# Designing a minibinder for SepF

The target is cell division protein SepF from the DPANN group, or possibly one domain of it.

Target sequence: MGIFGKVKKGSKEIDIEEYLDTLGLDADDMLEEHADMWVKPMTLEDISDVEAVNNEVKKGNMVILNIQPLYKKNTIKLRQAVSEIKGMVHEINGDIARVTEYKVLVTPARVKVVKE

Starting minibinder: MDYKILEDSPEGFILEADLKNGTYDFIKVTLEPNEENPDRYDVDFSMVAEIPKSGGGYERLRLFATMGKNVSKERAKKAFARAKAFALELIKD

Co-folded model of the target and the binder:
Amino acid sequence: MGIFGKVKKGSKEIDIEEYLDTLGLDADDMLEEHADMWVKPMTLEDISDVEAVNNEVKKGNMVILNIQPLYKKNTIKLRQAVSEIKGMVHEINGDIARVTEYKVLVTPARVKVVKE
Amino acid sequence: MDYKILEDSPEGFILEADLKNGTYDFIKVTLEPNEENPDRYDVDFSMVAEIPKSGGGYERLRLFATMGKNVSKERAKKAFARAKAFALELIKD
Repeated sequence: MGIFGKVKKGSKEIDIEEYLDTLGLDADDMLEEHADMWVKPMTLEDISDVEAVNNEVKKGNMVILNIQPLYKKNTIKLRQAVSEIKGMVHEINGDIARVTEYKVLVTPARVKVVKE
Repeated sequence: MDYKILEDSPEGFILEADLKNGTYDFIKVTLEPNEENPDRYDVDFSMVAEIPKSGGGYERLRLFATMGKNVSKERAKKAFARAKAFALELIKD
């Protein structure tokens, strides 16, 4: 029996170590990806960068987003970019918060954020 | 950005900073043995900040992130270093 033994998902029982063997992975590699969170500093230079930000957060990572380049270039596009990110975090139960003048945190669901 | 390091050890990093909101904000990173498996470790990041609202007043933001859960000591040290770097990145202007 490995470090997890058997994992239930819905009505299905899965032997995680046997499954990982068929993929050529070990249980520690899969657990590390699930247990670990990365914090990625990213820069918002144009609205096209929103896709990369959204993809990182959907993987379960937190993003420190520097909005200064787009803020100085085009505030209409900045508002649109933030609106798109807000839509994405709402969908995944994440969050978005401006923590400094030019830095925004974008968080996945597993990060607990309380705003009072 | 003005800041003060209140603790800087392999098991704890505590930072007090003015995030440009006019109050003292706190960031804390810890590395501790796991409660269920004492040969393994947990690394946590937490932050308390008061962020100005448009229209006046402040919103208190509390953030808690598990950077590593039930991981080896070696992986915990790496997760701690990442969380500390995150804290330093937040105060960098």

All structures and binding effects described here are computed predictions, and none has been measured.

## Round 1

Problem: What does F64L do in the binder's fifth strand?

Solution: Predicted binding is much weaker, so the starting design remains the incumbent. Binder Phe64 forms a backbone hydrogen bond with target Lys112, whereas the variant has no reliable docked structure. Leucine has the same backbone groups, so that bond alone does not explain the result.

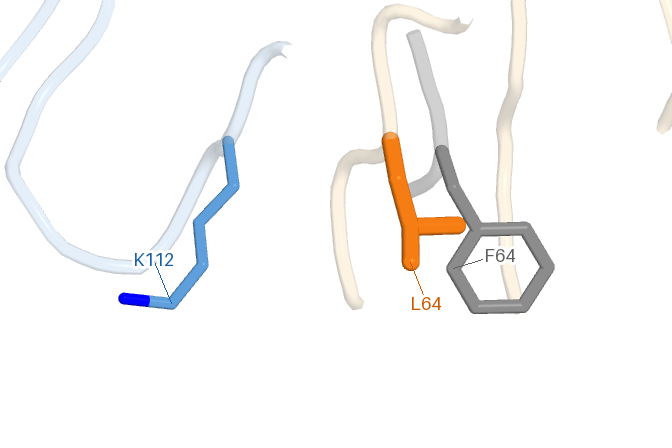
F64L near target Lys112, with the old side chain in gray, the new one in orange and target residues in blue. The close-ups each come from a single predicted structure, whose polar contacts are dashed; the text counts only contacts that most of the models share.

## Round 2

Problem: How does L90I, in the binder's helix, affect binding?

Solution: It is predicted to be beneficial and gives a new incumbent. Leucine only grazes target Val99, Thr100 and Lys103, while isoleucine rests against target Ile64. Binder Phe45 and Phe86 also gain contact with target Met62 and Val63, respectively. Branching nearer the backbone may seat the helix better on this hydrophobic surface.

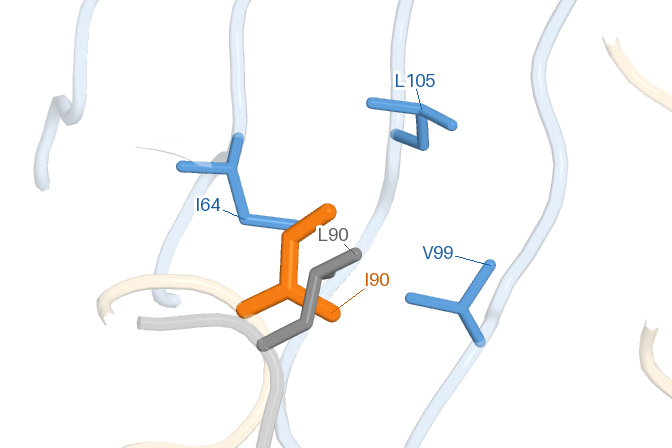
L90I with target Ile64, Val99 and Leu105.

## Round 3

Problem: R75K exchanges one positive side chain for another in the helix. Does it matter?

Solution: The substitution is predicted to be neutral and is not kept. Binder Arg75 forms salt bridges with target Asp29 and Asp36, but lysine finds no lasting partner. The binder shifts, and its Leu61 leaves target Lys115. These salt bridges appear dispensable, perhaps because water competes for the charges.

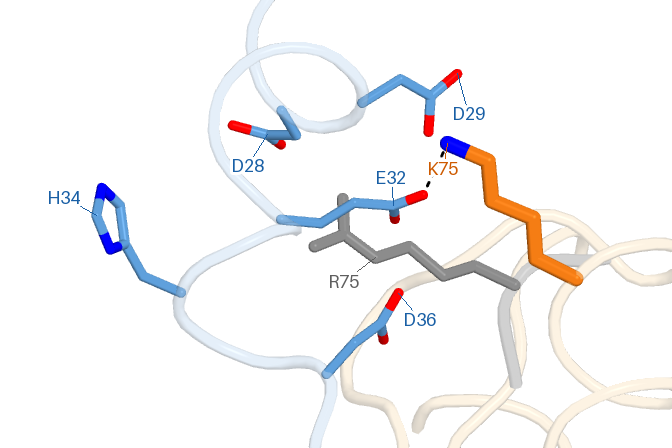
R75K near target Asp28, Asp29, Glu32, His34 and Asp36.

## Round 4

Problem: What follows from L63I in the fifth strand?

Solution: The variant is expected to be a weaker binder, and the incumbent stays. Binder Leu63 lies against target Met62, Leu105, Val111 and Val113. Isoleucine keeps only Leu105 and Val113, although binder Phe64 gains packing on target Lys112. Leucine's shape probably fills this nonpolar patch more completely.

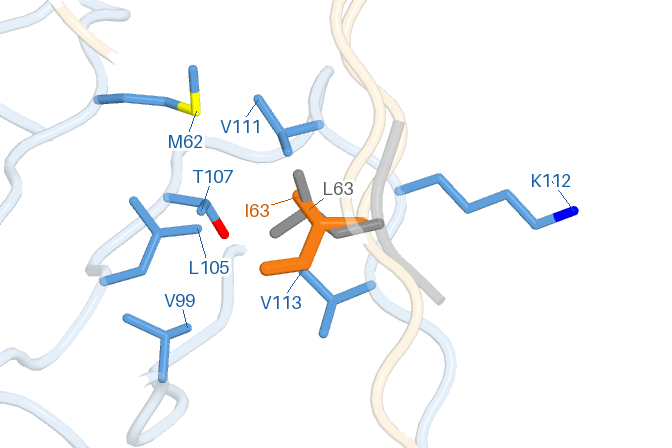
L63I among target Met62, Leu105, Val111, Val113 and their neighbors.

## Round 5

Problem: How does L63K fare at the same position?

Solution: It is predicted to weaken binding sharply and is discarded. Leucine's packing on target Met62, Leu105, Val111 and Val113 gives way to a complex with no dependable arrangement. Burying lysine's charge among these hydrophobic side chains would likely be costly.

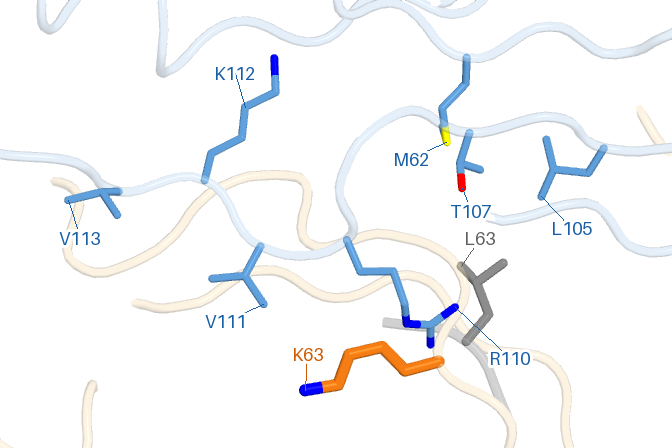
L63K with nearby target residues, including Met62, Leu105, Val111 and Val113.

## Round 6

Problem: What is the effect of M67L, farther along the fifth strand?

Solution: Predicted binding is stronger, and this variant becomes the incumbent. Both side chains touch target Met37 and Val39, but binder Leu67 adds a backbone hydrogen bond with Met37. Binder Phe86 gains target Lys40, while binder Leu19 loses target Thr100. The compact, less flexible leucine may let the two backbones pair more closely.

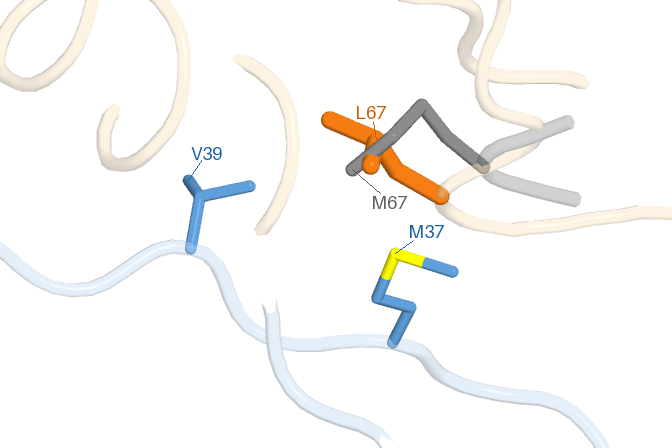
M67L beside target Met37 and Val39.

## Round 7

Problem: What happens when F64I and A65L in the fifth strand accompany R75M and F86L in the helix?

Solution: The combination is expected to hurt greatly and is dropped. The binder shifts, position 64 moves its backbone bond from target Lys112 to Val114, and binder Arg60 loses its backbone bond to target Glu116. This suggests that the strand pairing slips.

Binder Leu65 adds target Leu105 and Val113 to alanine's contact with Val111. Binder Met75 replaces salt bridges to target Glu32 and Asp36 with packing on Leu31, Glu32 and Ala35, and the smaller binder Leu86 loses target Lys40 and Val63. No one substitution can be blamed.

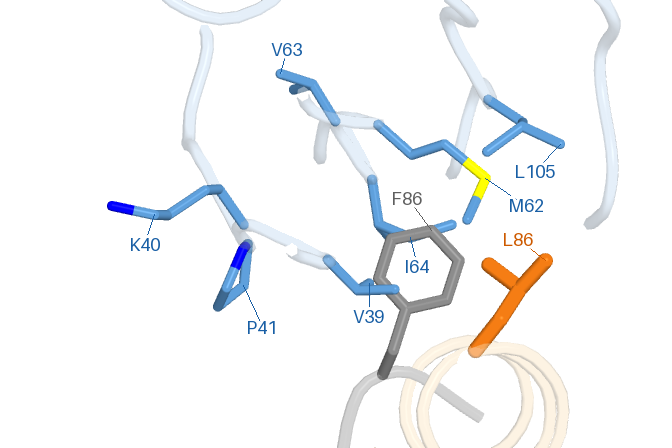
F86L with target Val39, Lys40, Pro41, Met62, Val63, Ile64 and Leu105.

## Round 8

Problem: E59Q removes a negative charge from the fifth strand. What changes?

Solution: Predicted binding is about the same, so the incumbent stands. Glutamine leans on target Lys115 just as glutamate does, and binder Arg75 gains a hydrogen bond to the backbone of target Glu32. The contact with Lys115 seems not to depend on charge.

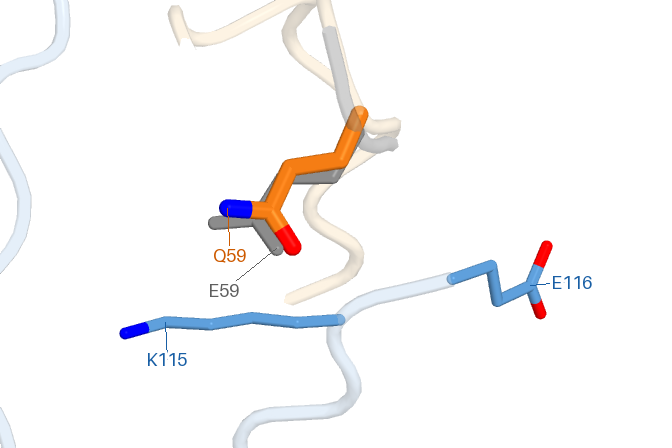
E59Q near target Lys115 and Glu116.

## Round 9

Problem: What does an aromatic ring do in the fifth strand with L67F?

Solution: L67F is predicted to be strongly deleterious and is not adopted. Phenylalanine keeps target Met37 and Val39 and reaches Met62, but loses leucine's backbone bond to Met37. Binder Phe45 and Leu63 both lose target Met62, despite new contacts from the helix elsewhere. The ring probably crowds its neighbors and holds the backbones apart.

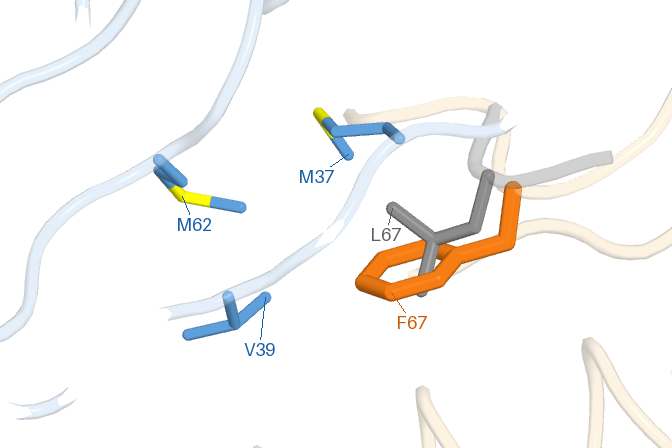
L67F with target Met37, Val39 and Met62.

## Round 10

Problem: How does L63K behave now that the incumbent carries M67L?

Solution: Predicted binding is again far weaker, and the incumbent is unchanged. Leucine still covers target Met62, Leu105, Val111 and Val113, while the lysine variant yields no trustworthy binding mode. The repeat supports the inference that this patch disfavors charge.

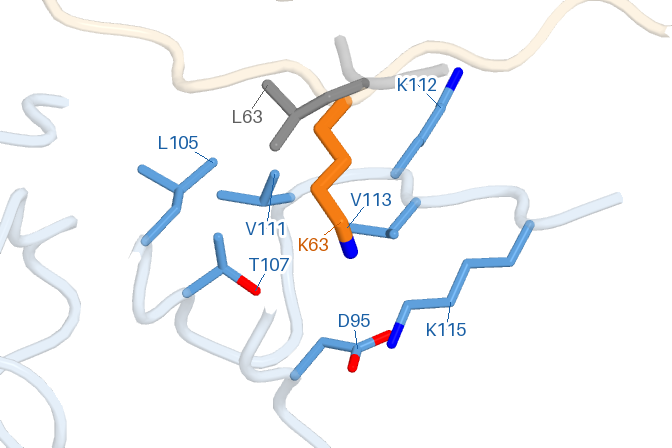
L63K, laid onto the earlier design's pose, near target Leu105, Val111, Val113 and surrounding residues.

## Round 11

Problem: F86Y adds a hydroxyl group to a ring in the helix. What is the result?

Solution: The variant is expected to be a much weaker binder and is set aside. Binder Phe86 nestles among target Val39, Lys40, Met62, Val63, Ile64 and Leu105. In a shifted complex, tyrosine keeps only Val39 and Ile64 and picks up Pro41. This largely nonpolar pocket probably accommodates a polar group poorly.

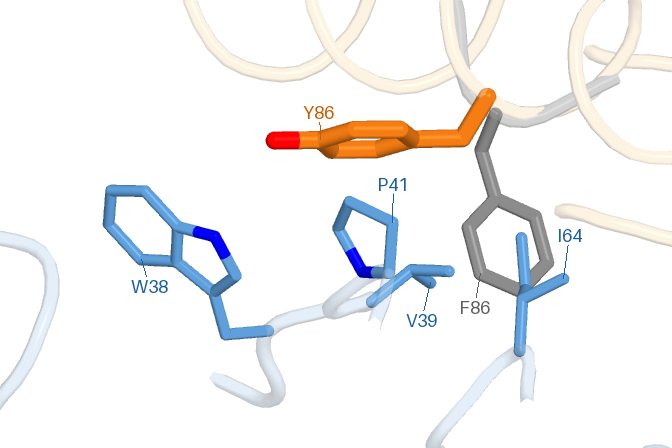
F86Y near target Trp38, Val39, Pro41 and Ile64, with the old binder laid onto the new pose.

## Round 12

Problem: And what of the smaller ring introduced by F86H?

Solution: It is predicted to weaken binding greatly, so binder Phe86 stays. Histidine hydrogen-bonds to the backbone of target Val39 and touches Val39 and Pro41, but gives up the rest of phenylalanine's pocket. The binder moves, and its Glu89 loses a salt bridge to target Lys103. The new hydrogen bond apparently cannot replace the hydrophobic packing.

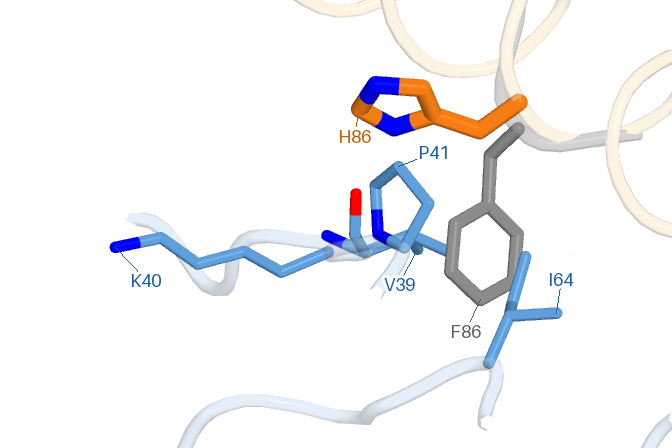
F86H near target Val39, Lys40, Pro41 and Ile64, with the old binder laid onto the new pose.

## Round 13

Problem: What does R62Q do in the fifth strand?

Solution: Its predicted effect is neutral, and the incumbent keeps arginine. Glutamine loses the salt bridge to target Glu116 but preserves the backbone hydrogen bond with target Val114. The charge pair therefore seems to add little.

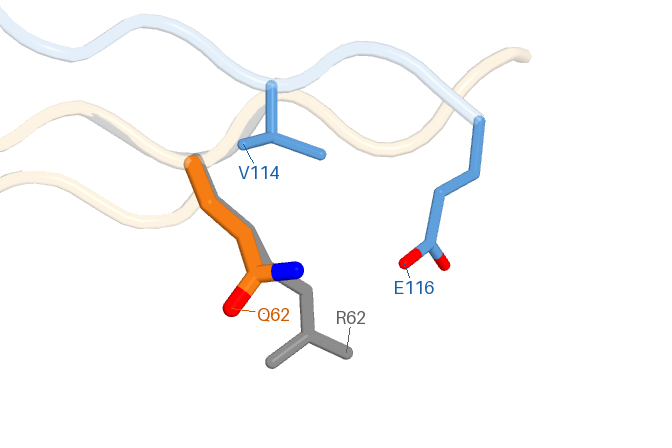
R62Q with target Val114 and Glu116.

## Round 14

Problem: How do D25I, A49V and F64N, in the third, fourth and fifth strands, combine with R82F in the helix?

Solution: Together they are predicted to strengthen binding, and all enter the new incumbent. Binder Arg82 touches only target Trp38, whereas Phe82 also reaches Leu20, Leu25, Asp26, Asp29 and Met30. Binder Val49 packs against target Val99 and binder Ile25 brushes Val99 and Thr100, where neither predecessor holds a steady contact.

Binder Asn64 gives up the backbone bond and packing with target Lys112 and merely skims Val111. The binder also shifts, its Met47 and Ile51 losing their packing on target Val99. Broader hydrophobic burial is a plausible cause of the gain, but no substitution is tested alone.

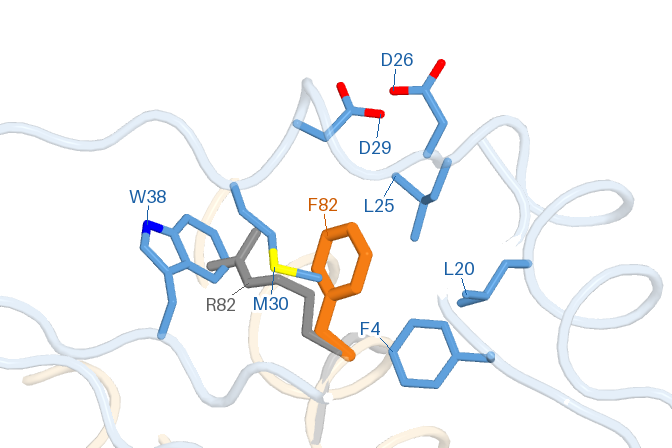
R82F near target Leu20, Leu25, Met30, Trp38 and neighbors, with the old binder laid onto the new pose.

## Round 15

Problem: What comes of M47H and I51W in the fourth strand, R60L in the fifth and K84F in the helix?

Solution: This set is expected to hurt severely and is not retained. In the incumbent, Met47 lightly touches target Val99 and Leu105, and Ile51 grazes target Arg98. Binder Arg60 holds target Glu116 by backbone bonding and a salt bridge, while binder Lys84 rests on target Tyr19. The variant cannot be placed with confidence, so the cause remains unresolved.

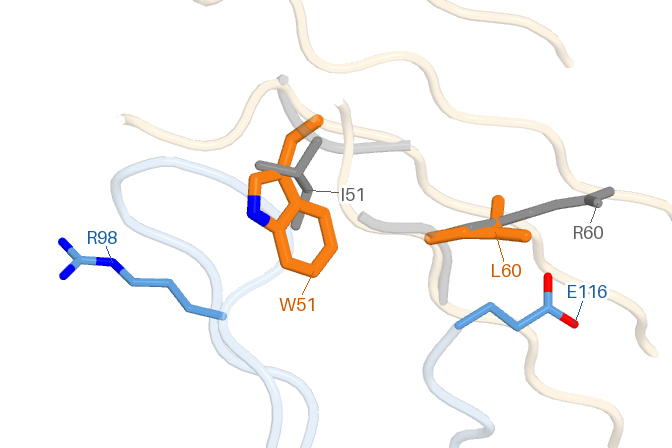
I51W and R60L near target Arg98 and Glu116, with the variant laid onto the earlier design's pose.

## Round 16

Problem: How does E89H, near the end of the helix, affect binding?

Solution: It is predicted to be neutral, leaving the incumbent in place. Histidine loses glutamate's salt bridge to target Lys103 and its contact with Ile64. It keeps target Pro41 and the backbone hydrogen bond to Lys103, and adds target Ile16. The new packing may offset the losses, or the salt bridge may matter little.

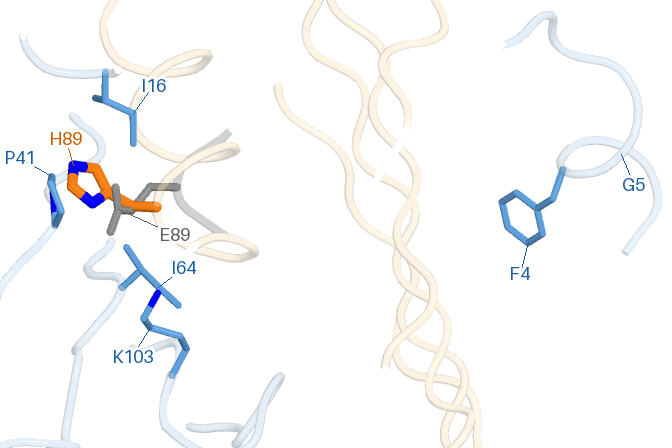
E89H with target Ile16, Pro41, Ile64, Lys103 and nearby residues.

## Round 17

Problem: What is the effect of L61H in the fifth strand?

Solution: Predicted binding is weaker, so leucine is kept. Both side chains lie on target Val113 and Lys115, and the contacts offer no clear explanation, although binder Arg75 loses its salt bridge to target Glu32. Polar histidine may suit valine and lysine's hydrocarbon stem less well.

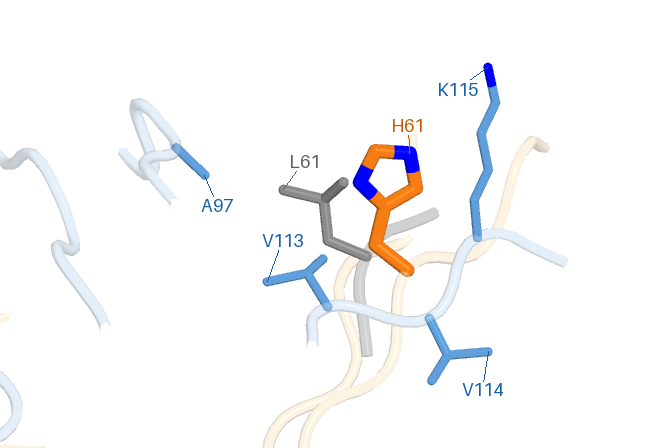
L61H with target Ala97, Val113, Val114 and Lys115.

## The final design and what SepF wants

The best design is the incumbent from round 14, carrying D25I, A49V, F64N, M67L, R82F and L90I. Its interface is modelled confidently, and it is expected to be a much stronger binder than the starting design.

Final sequence: MDYKILEDSPEGFILEADLKNGTYIFIKVTLEPNEENPDRYDVDFSMVVEIPKSGGGYERLRLNATLGKNVSKERAKKAFAFAKAFALEIIKD

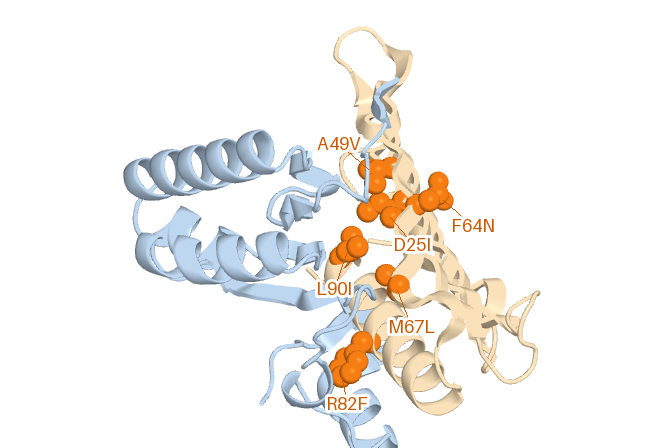
The final complex, with the target in pale blue, the binder in pale orange and side chains that differ from the start as orange spheres.

The predictions favor a binder whose fifth strand pairs with the target backbone, through binder positions 60, 62 and 67 to target Glu116, Val114 and Met37. Along that strand they favor leucine at 61 and 63, against the target's Val113 region, and at 67, beside target Met37 and Val39.

In the binder's helix, they favor Phe86 in the pocket lined by target Val39, Met62, Ile64 and Leu105, with Ile90 next to target Ile64. Binder Phe82 near target Trp38 and binder Val49 on target Val99 are supported only as part of a combined change. Charges at binder positions 59 and 62, and the salt bridges from 75 and 89, appear individually expendable.

The models argue against lysine or isoleucine at binder position 63, a bulky ring at 67, and polar rings at 61 or 86. Position 64 calls for caution, since leucine alone is predicted to be very harmful while asparagine is accepted alongside other changes. Overall, the predictions favor well-fitted hydrophobic side chains that preserve the strand pairing.